# A minibinder against the helical face of a DUF6922 protein

The chosen site on this DUF6922 domain-containing protein from Clostridia posed a problem of mixed chemistry. Its helices displayed aromatic and aliphatic side chains beside lysine, arginine and aspartate, so a binder had to cover greasy surface without stranding charges away from water or a partner.

Target sequence: MSLPGFLKQFFWDVAFADLDARADYYFVIERLLEFGNDRAIRWVLEQYTDAELLEVIKTSPRLSIKTGSFWRCYYHLQEDELRCLRPPSHRGDKRHWNY

Starting minibinder, 82 residues: PLRSAFLLFYDKTVKSDEEAKKKALEYARKKYPGEDIEVISAYVNRDEDGKPYVTAIVGKKGAEITIDDAIRDFMKALAERN

Predicted starting complex, target first:
């Protein structure tokens, strides 16, 4: 299933027309939770199951602390359940963010 | 009228989730005076420099957080990124 055209602006680094909402769900969810506007976030929450959303929220090392912290509060998750909130041994964005 | 809000603020004195809950309630009462507020969830977190900050969802006592509430609260938090 192709993505709605209003999402194109959030996928600057890939061929948008090649994205599939089913096959690429992890990437699509991850990108839109971090960079989407209110319309994109509503679409994600309506398009995907809680299980698919929680898989990305829990396992993504690329979500910002603010994004991860919000969904932790919403879903009542433990800090050790979210990779983006655990102290990273090798997160490059931490080094980049600090400097 | 307040239904819910997501709070994020730094507080170097906060060392536990229990303290985070107390601080979130204090912060919310100052920000939303006259509202009957409860803390739905609150946690201490640390940024890349190890500095503690509090994240919380607060809301009117007895209110359930809807999807619309969540989207509004999340988008407000993201808008404060600059």
């Amino acid at each position: 299933m192709s993505l709605p055209g209003f999402l194109k602006q959030f996928f600057w680094d890939v061929a948008f027309a090649d994205l599939d909402a089913r096959a690429d769900y992890y990437f699509v969810i991850e990108r839109l939770l971090e960079f989407g506007n209110d319309r994109a976030i509503r679409w994600v929450l309506e398009q995907y199951t809680d299980a698919e959303l929680l898989e990305v929220i829990k396992t993504s090392p690329r979500l910002s602390i603010k994004t991860g912290s919000f969904w932790r509060c919403y879903y009542h998750l433990q800090e050790d359940e979210l990779r983006c909130l655990r102290p990273p041994s090798h997160r490059g964005d931490k080094r980049h963010w600090n400097y | 009228p307040l239904r819910s809000a997501f709070l994020l603020f730094y507080d170097k004195t906060v060392k536990s989730d229990e303290e985070a809950k107390k601080k979130a309630l204090e912060y919310a009462r100052k920000k939303y005076p006259g509202e009957d507020i409860e803390v739905i969830s609150a946690y201490v977190n640390r940024d890349e420099d190890g500095k503690p900050y509090v994240t919380a969802i607060v809301g009117k006592k007895g209110a359930e957080i809807t999807i619309d509430d969540a989207i509004r609260d999340f988008m407000k938090a993201l808008a404060e990124r600059n």

Nothing here was measured: all structures and outcomes were computed. Each candidate was made from the parent sequence, meaning the best design up to that point, and compared with it. Target residues are always labelled as such, and all other residues and all mutations belong to the binder.

## Strand 1, helix 2 and the edges of the site

The first candidate, L8K/D68N, was predicted to bind far worse than the starting sequence. L8, on strand 1, had rested against target K66, while D68 on helix 2 had formed a salt bridge with target R42. The variant could not be placed reliably. Setting lysine beside lysine and neutralizing an acidic partner were both plausible costs.

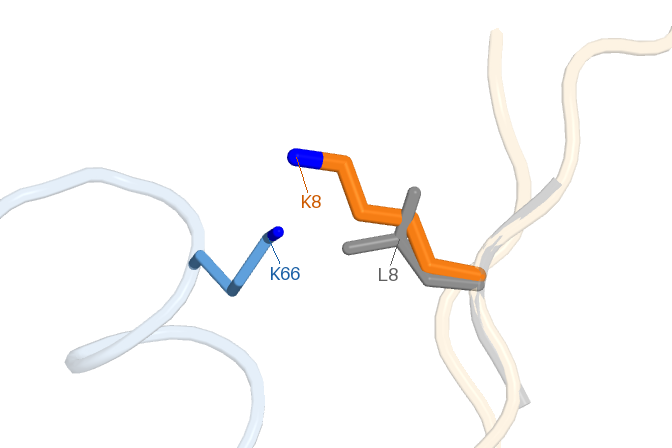
L8K near target K66, with the variant laid onto the earlier design's pose; in close-ups the old side chain is gray, the new one orange and target residues blue. These views use one predicted model apiece and draw its polar contacts as dashes; only those that persist from model to model count as bonds in the text.

E48D/A70G was predicted to bind worse, and its position on the target was also uncertain. The loop residue E48 had only grazed target I65 and W97, whereas A70 on helix 2 had sat against target Y74. Glycine removes that methyl group and tends to loosen helices, which made it the likelier cause, although the pair was not separated.

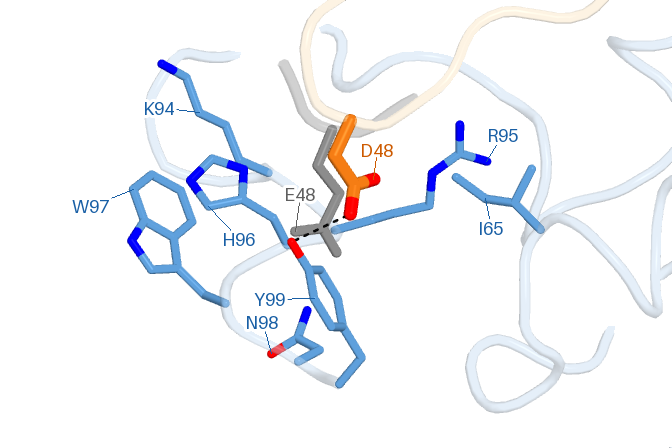
E48D with target I65 and the stretch from target K94 to Y99.

With I40V/R81G, the design was predicted to bind far better, and it became the parent sequence. Position 40 on strand 2 skimmed target H76 both before and after. R81, near the end of helix 2, had pressed its positive charge close to target K66, whereas glycine made no lasting contact. Relief of that repulsion seemed the simplest explanation, though I40V may have contributed. Elsewhere, I67 gained packing against target W71.

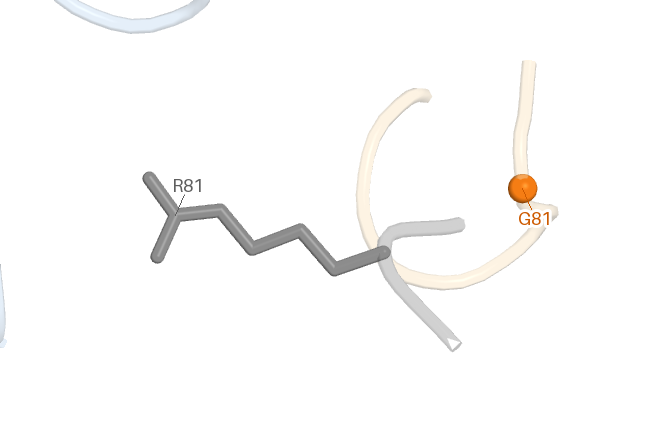
R81G, with the earlier binder laid onto the candidate's pose and no target residue near enough to draw.

Against this parent sequence, R72H/F74L was predicted to bind far worse. On helix 2, H72 hydrogen-bonded to and packed against target D38, which the arginine had hardly reached. F74, however, had spanned target K66 and F70, and leucine kept only the latter. The new polar contact apparently did not make up for losing the ring, the arginine or both.

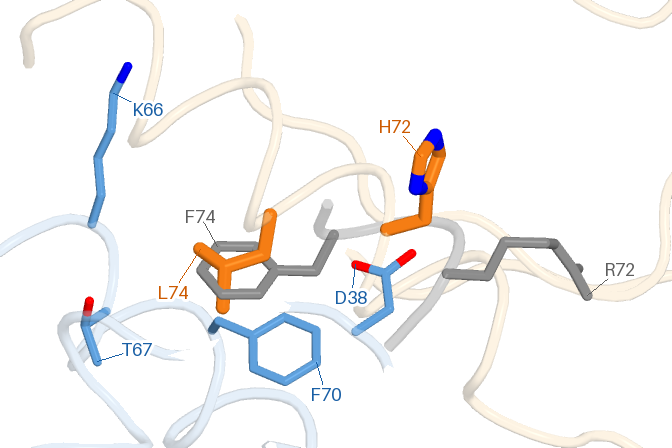
F74L and R72H among target D38, K66, T67 and F70.

## The sheet face and the start of helix 2

Y53W/I57K, both on strand 3, was also predicted to bind far worse. Tryptophan extended the packing at position 53 from target I65 to target K66 and S69. Lysine kept the isoleucine's contacts with target C73 and Y74, adding hydrogen bonds to target H76 and the target Y74 backbone. The price may have been a partly buried charge, or the accompanying loss of the Y43 bond to target H76 and of A70 packing against target Y74.

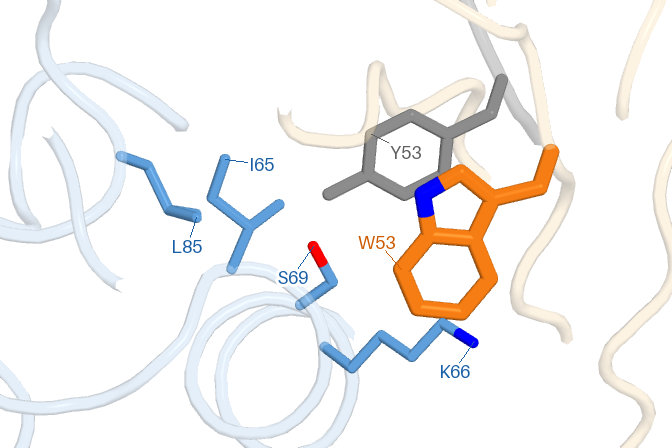
Y53W beside target I65, K66, S69 and L85.

The candidate I67L/I71M was predicted to bind far worse and gave no dependable model of the complex. In the parent sequence, I67 had nestled against target L45, W71 and Y74, and I71 against target D38, I41 and L45. Since both replacements were hydrophobic, side-chain shape probably mattered at one or both positions.

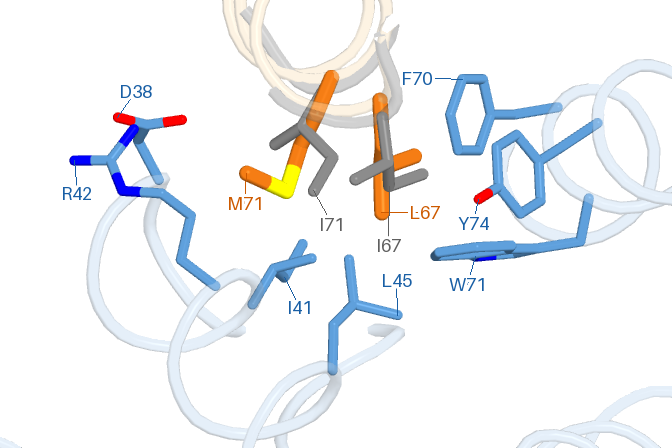
I67L and I71M with target D38, I41, R42, L45, F70, W71 and Y74.

V44L/R46G was predicted to bind about as well as the parent sequence and was not carried forward. Position 44, on strand 2, bonded to target R72 through its backbone, which leucine did equally well. Position 46 merely brushed the region around target I65 and E79 as either residue. Neither side chain appeared to bear much load.

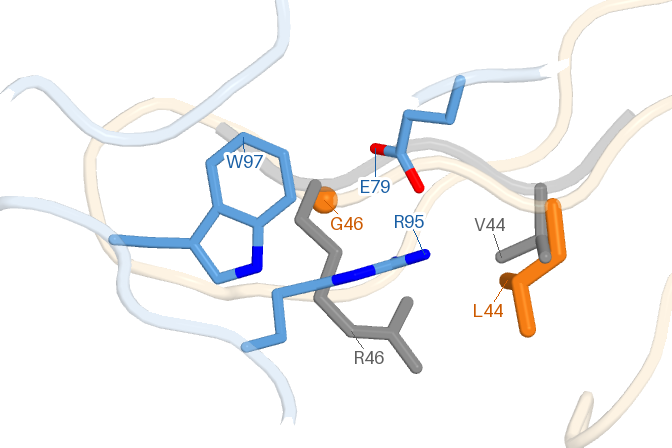
V44L and R46G near target E79, R95 and W97.

For N45S/I67D, the prediction was worse binding. On strand 2, S45 retained the asparagine's hydrogen bond to target R72 and also reached target E79. D67 stayed against target L45 and Y74 and hydrogen-bonded to the latter, but lost target W71. A carboxylate is costly to strip of water, which may have outweighed the new bonds. The salt bridge from D17 to target R72 also disappeared.

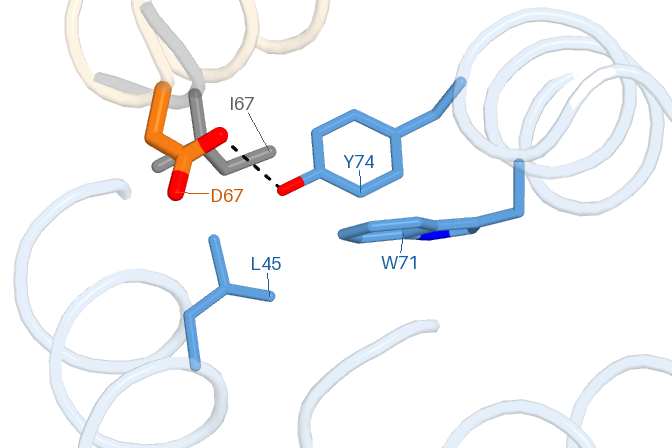
I67D against target L45, W71 and Y74.

## Helix 2 and the aromatic patch

R29K/R72F was predicted to bind far worse. Position 29 on helix 1 had no stable contact in either form, and F72 gave up only the arginine's glancing approach to target D38, so the direct contacts did not explain the size of the effect. It may have been indirect, since I67 lost target W71 and A70 lost target Y74.

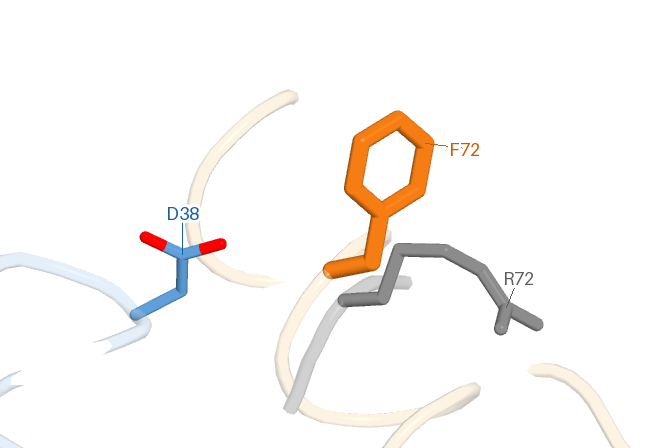
The binder's R72F mutation shown with target D38.

D68L/L78F, too, was predicted to bind far worse. D68 only just reached target R42 in this parent sequence, and leucine packed against it, while position 78 lay against target K66 before and after. I71 picked up target F70 and W71 but left target D38. The contacts offered no clear cause, though removing an acid near an arginine may have hurt, as it may have with D68N.

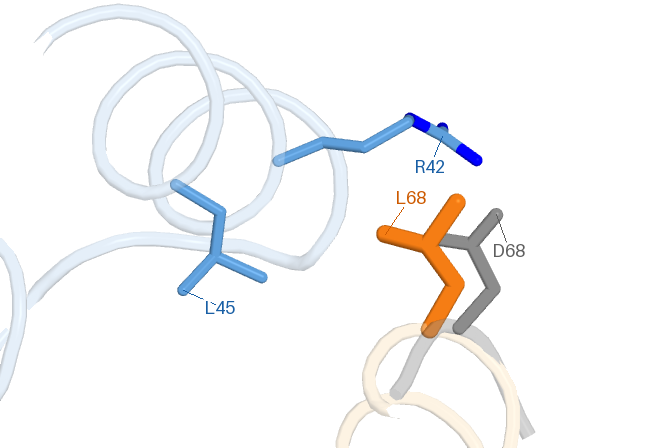
D68L next to target R42 and L45.

The F6L/R72W candidate was predicted to bind far worse, with no trustworthy placement on the target. F6 on strand 1 had covered target F70 and C73, and leucine may have been too small to do so. Yet every candidate replacing the binder's R72 had fared badly despite its faint contact with target D38, so F6L could not take the blame alone.

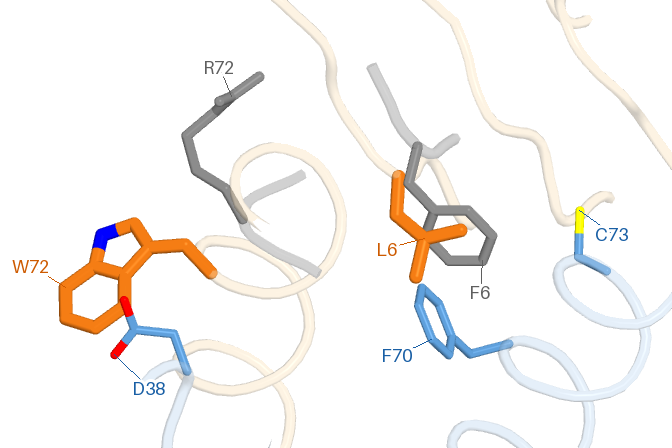
F6L and R72W with target D38, F70 and C73.

A70V/G81A was predicted to bind better and became the parent sequence. Valine kept the alanine's contacts with target F70 and Y74 and added target W71, suggesting a fuller fit against the aromatic patch. A81 lightly touched target K66 without restoring a positive charge, and may have steadied the helix. The binder also shifted, bringing Y10 onto target Y99 and breaking the D17 salt bridge to target R72, so the gain could not be assigned to one contact.

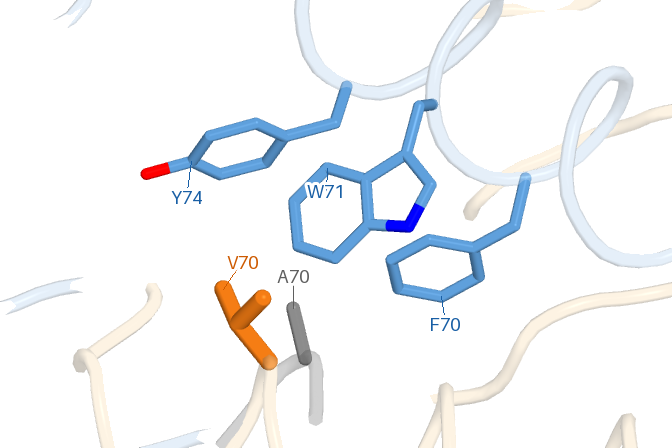
A70V facing target F70, W71 and Y74.

Made on that background, Y53F/V70L was predicted to bind better again and took over as the parent sequence. Y53 had been left with only marginal contacts, whereas phenylalanine, lacking the hydroxyl, settled against target I65 and S69. L70 held target F70 and Y74 but not target W71. In another shift of pose, Y10 bonded to target K66, N45 bonded to target S69 and D17 regained target R72, while D68 lost a salt bridge to target R42. Together the mutations seemed to seat the sheet more favorably.

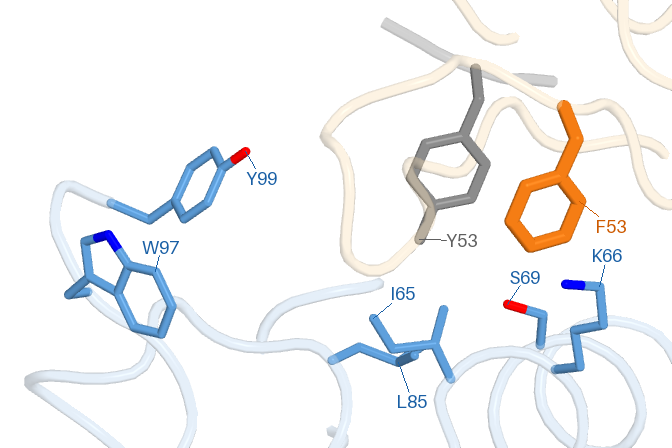
Y53F among target I65, K66, S69, L85, W97 and Y99.

E48F/L70F was predicted to bind far worse. The loop residue at 48 exchanged target I65 for target K94, and phenylalanine at 70 kept target Y74 but lost target F70. The binder moved, separating Y10 and F74 from target K66 and I57 from target Y74. A rigid ring may have exceeded the space at position 70, though the loop mutation could also have driven the movement.

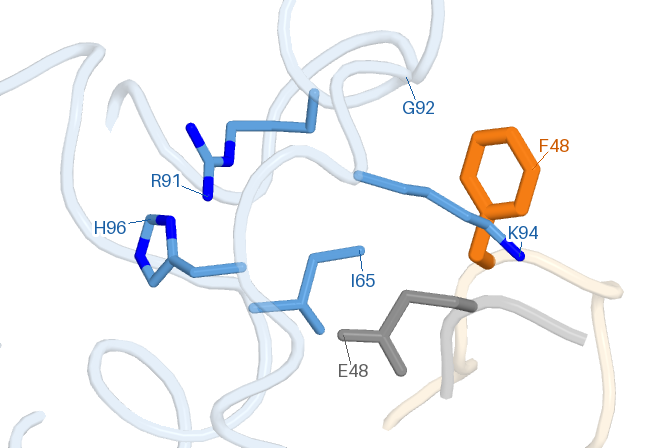
E48F with target I65, R91, G92, K94 and H96.

## The polar rim and the rings beside it

With D17W/M75K, binding was predicted to be worse. Tryptophan replaced the salt bridge from helix 1 to target R72 with a passing contact. On helix 2, lysine traded the methionine's packing against target I41 for a hydrogen bond to the backbone of target G36. Losing an ion pair and a nonpolar contact presumably cost more than was recovered, even with D68 pairing again with target R42.

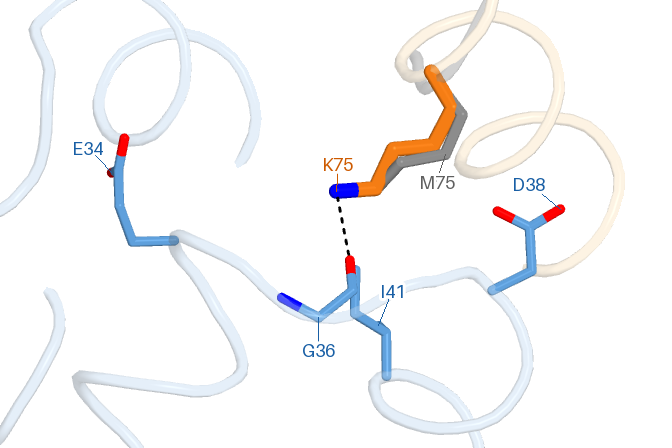
M75K near target E34, G36, D38 and I41.

S41L/F74M was predicted to bind far worse. S41 on strand 2 had hydrogen-bonded to the backbone of target C73, whereas leucine could only lean against target C73 and H76. F74 had covered target K66, T67 and F70; methionine kept the last but turned toward target I41 and W71. Either the lost hydroxyl or the missing flat ring could have been responsible.

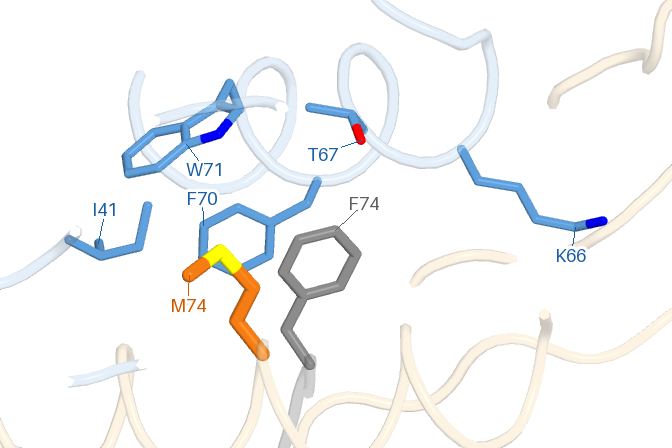
F74M amid target I41, K66, T67, F70 and W71.

The prediction for F6Y/L70K was worse binding. Y6 preserved the packing against target F70 and C73 and added a hydrogen bond to the target F70 backbone. K70 kept target Y74 but let go of target F70, and several sheet contacts were lost. A charge on the aromatic patch looked the more probable liability, though it was not tested alone.

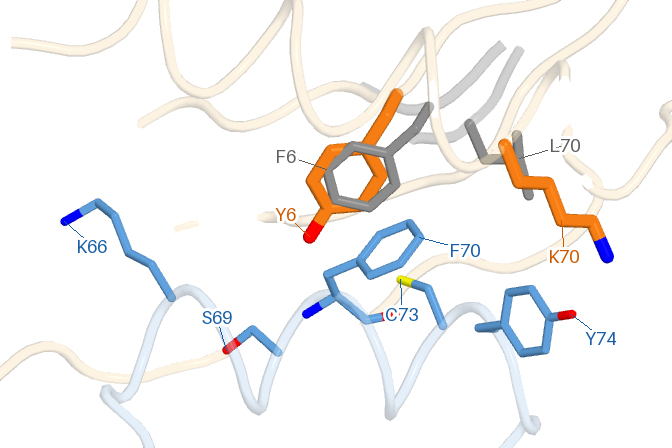
F6Y and L70K with target K66, S69, F70, C73 and Y74.

L8Q/F74Y was predicted to bind far worse than the parent sequence. Q8 scarcely reached target K66, where leucine had packed. The new tyrosine stayed on target F70, met target I41 and hydrogen-bonded to target T67, but it too left target K66, as did Y10. This suggested that enclosing the lysine, with its long hydrocarbon stem, was worth more than the added bond.

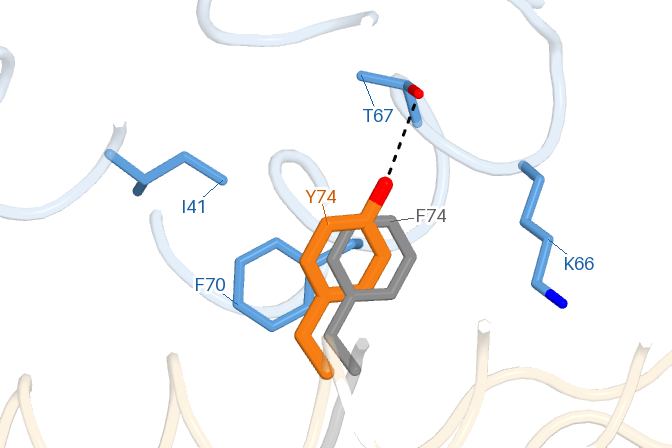
The binder's F74Y mutation beside target I41, K66, T67 and F70.

N45A/D47L, on strand 2, was likewise predicted to bind far worse. Alanine could not make the asparagine's hydrogen bonds to target S69 and R72, while L47 lost only a slight touch on target I65. The missing amide was the more obvious explanation, although F6, Y10 and E48 also lost contacts.

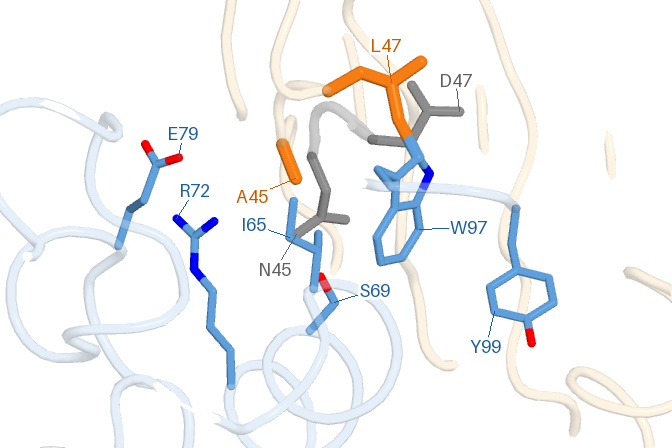
N45A and D47L with target I65, S69, R72, E79, W97 and Y99.

## The interface as a whole

The best design was the Y53F/V70L candidate, which differed from the start by I40V/Y53F/A70L/R81A. It was predicted to bind far better than the starting sequence, and its interface was modelled with confidence.

Its sequence: PLRSAFLLFYDKTVKSDEEAKKKALEYARKKYPGEDIEVVSAYVNRDEDGKPFVTAIVGKKGAEITIDDLIRDFMKALAEAN

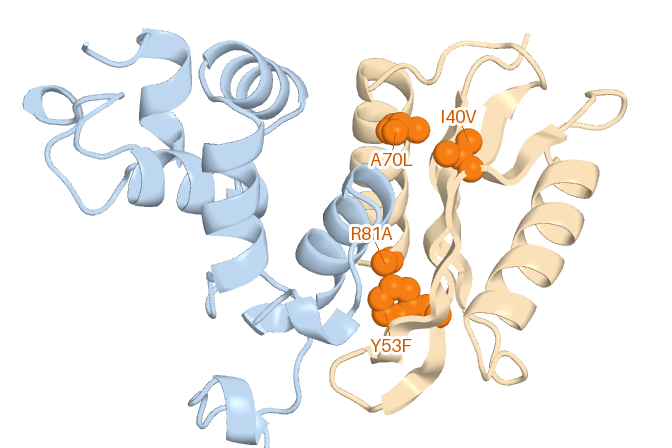
The whole final complex, with the target pale blue, the binder pale orange and side chains that differ from the start as orange spheres.

Because mutations came in pairs, the preferences at single positions remained inferences. The predictions favored a closely fitted nonpolar center over target F70, C73 and Y74, built from phenylalanines at 6 and 74, isoleucine at 57 and a medium aliphatic side chain at 70. Valine and leucine there appeared in improved candidates, while glycine, phenylalanine and lysine appeared in poorer ones. Alongside, I67, I71 and M75 covered the region of target I41 and L45, and phenylalanine at 53 suited target I65 and S69.

Around target K66, the predictions favored packing from L8, F74 and L78, a hydrogen bond from Y10, and a small, uncharged residue at 81. At the polar rim they favored matched partners: D17 for target R72, N45 for target S69 and R72, and S41 for the backbone of target C73. They also supported keeping the binder's D68 and R72, for less evident reasons. They disfavored positive charge near target K66, charged side chains at 57, 67 or 70, and replacement of F74, even where the substitute made new contacts.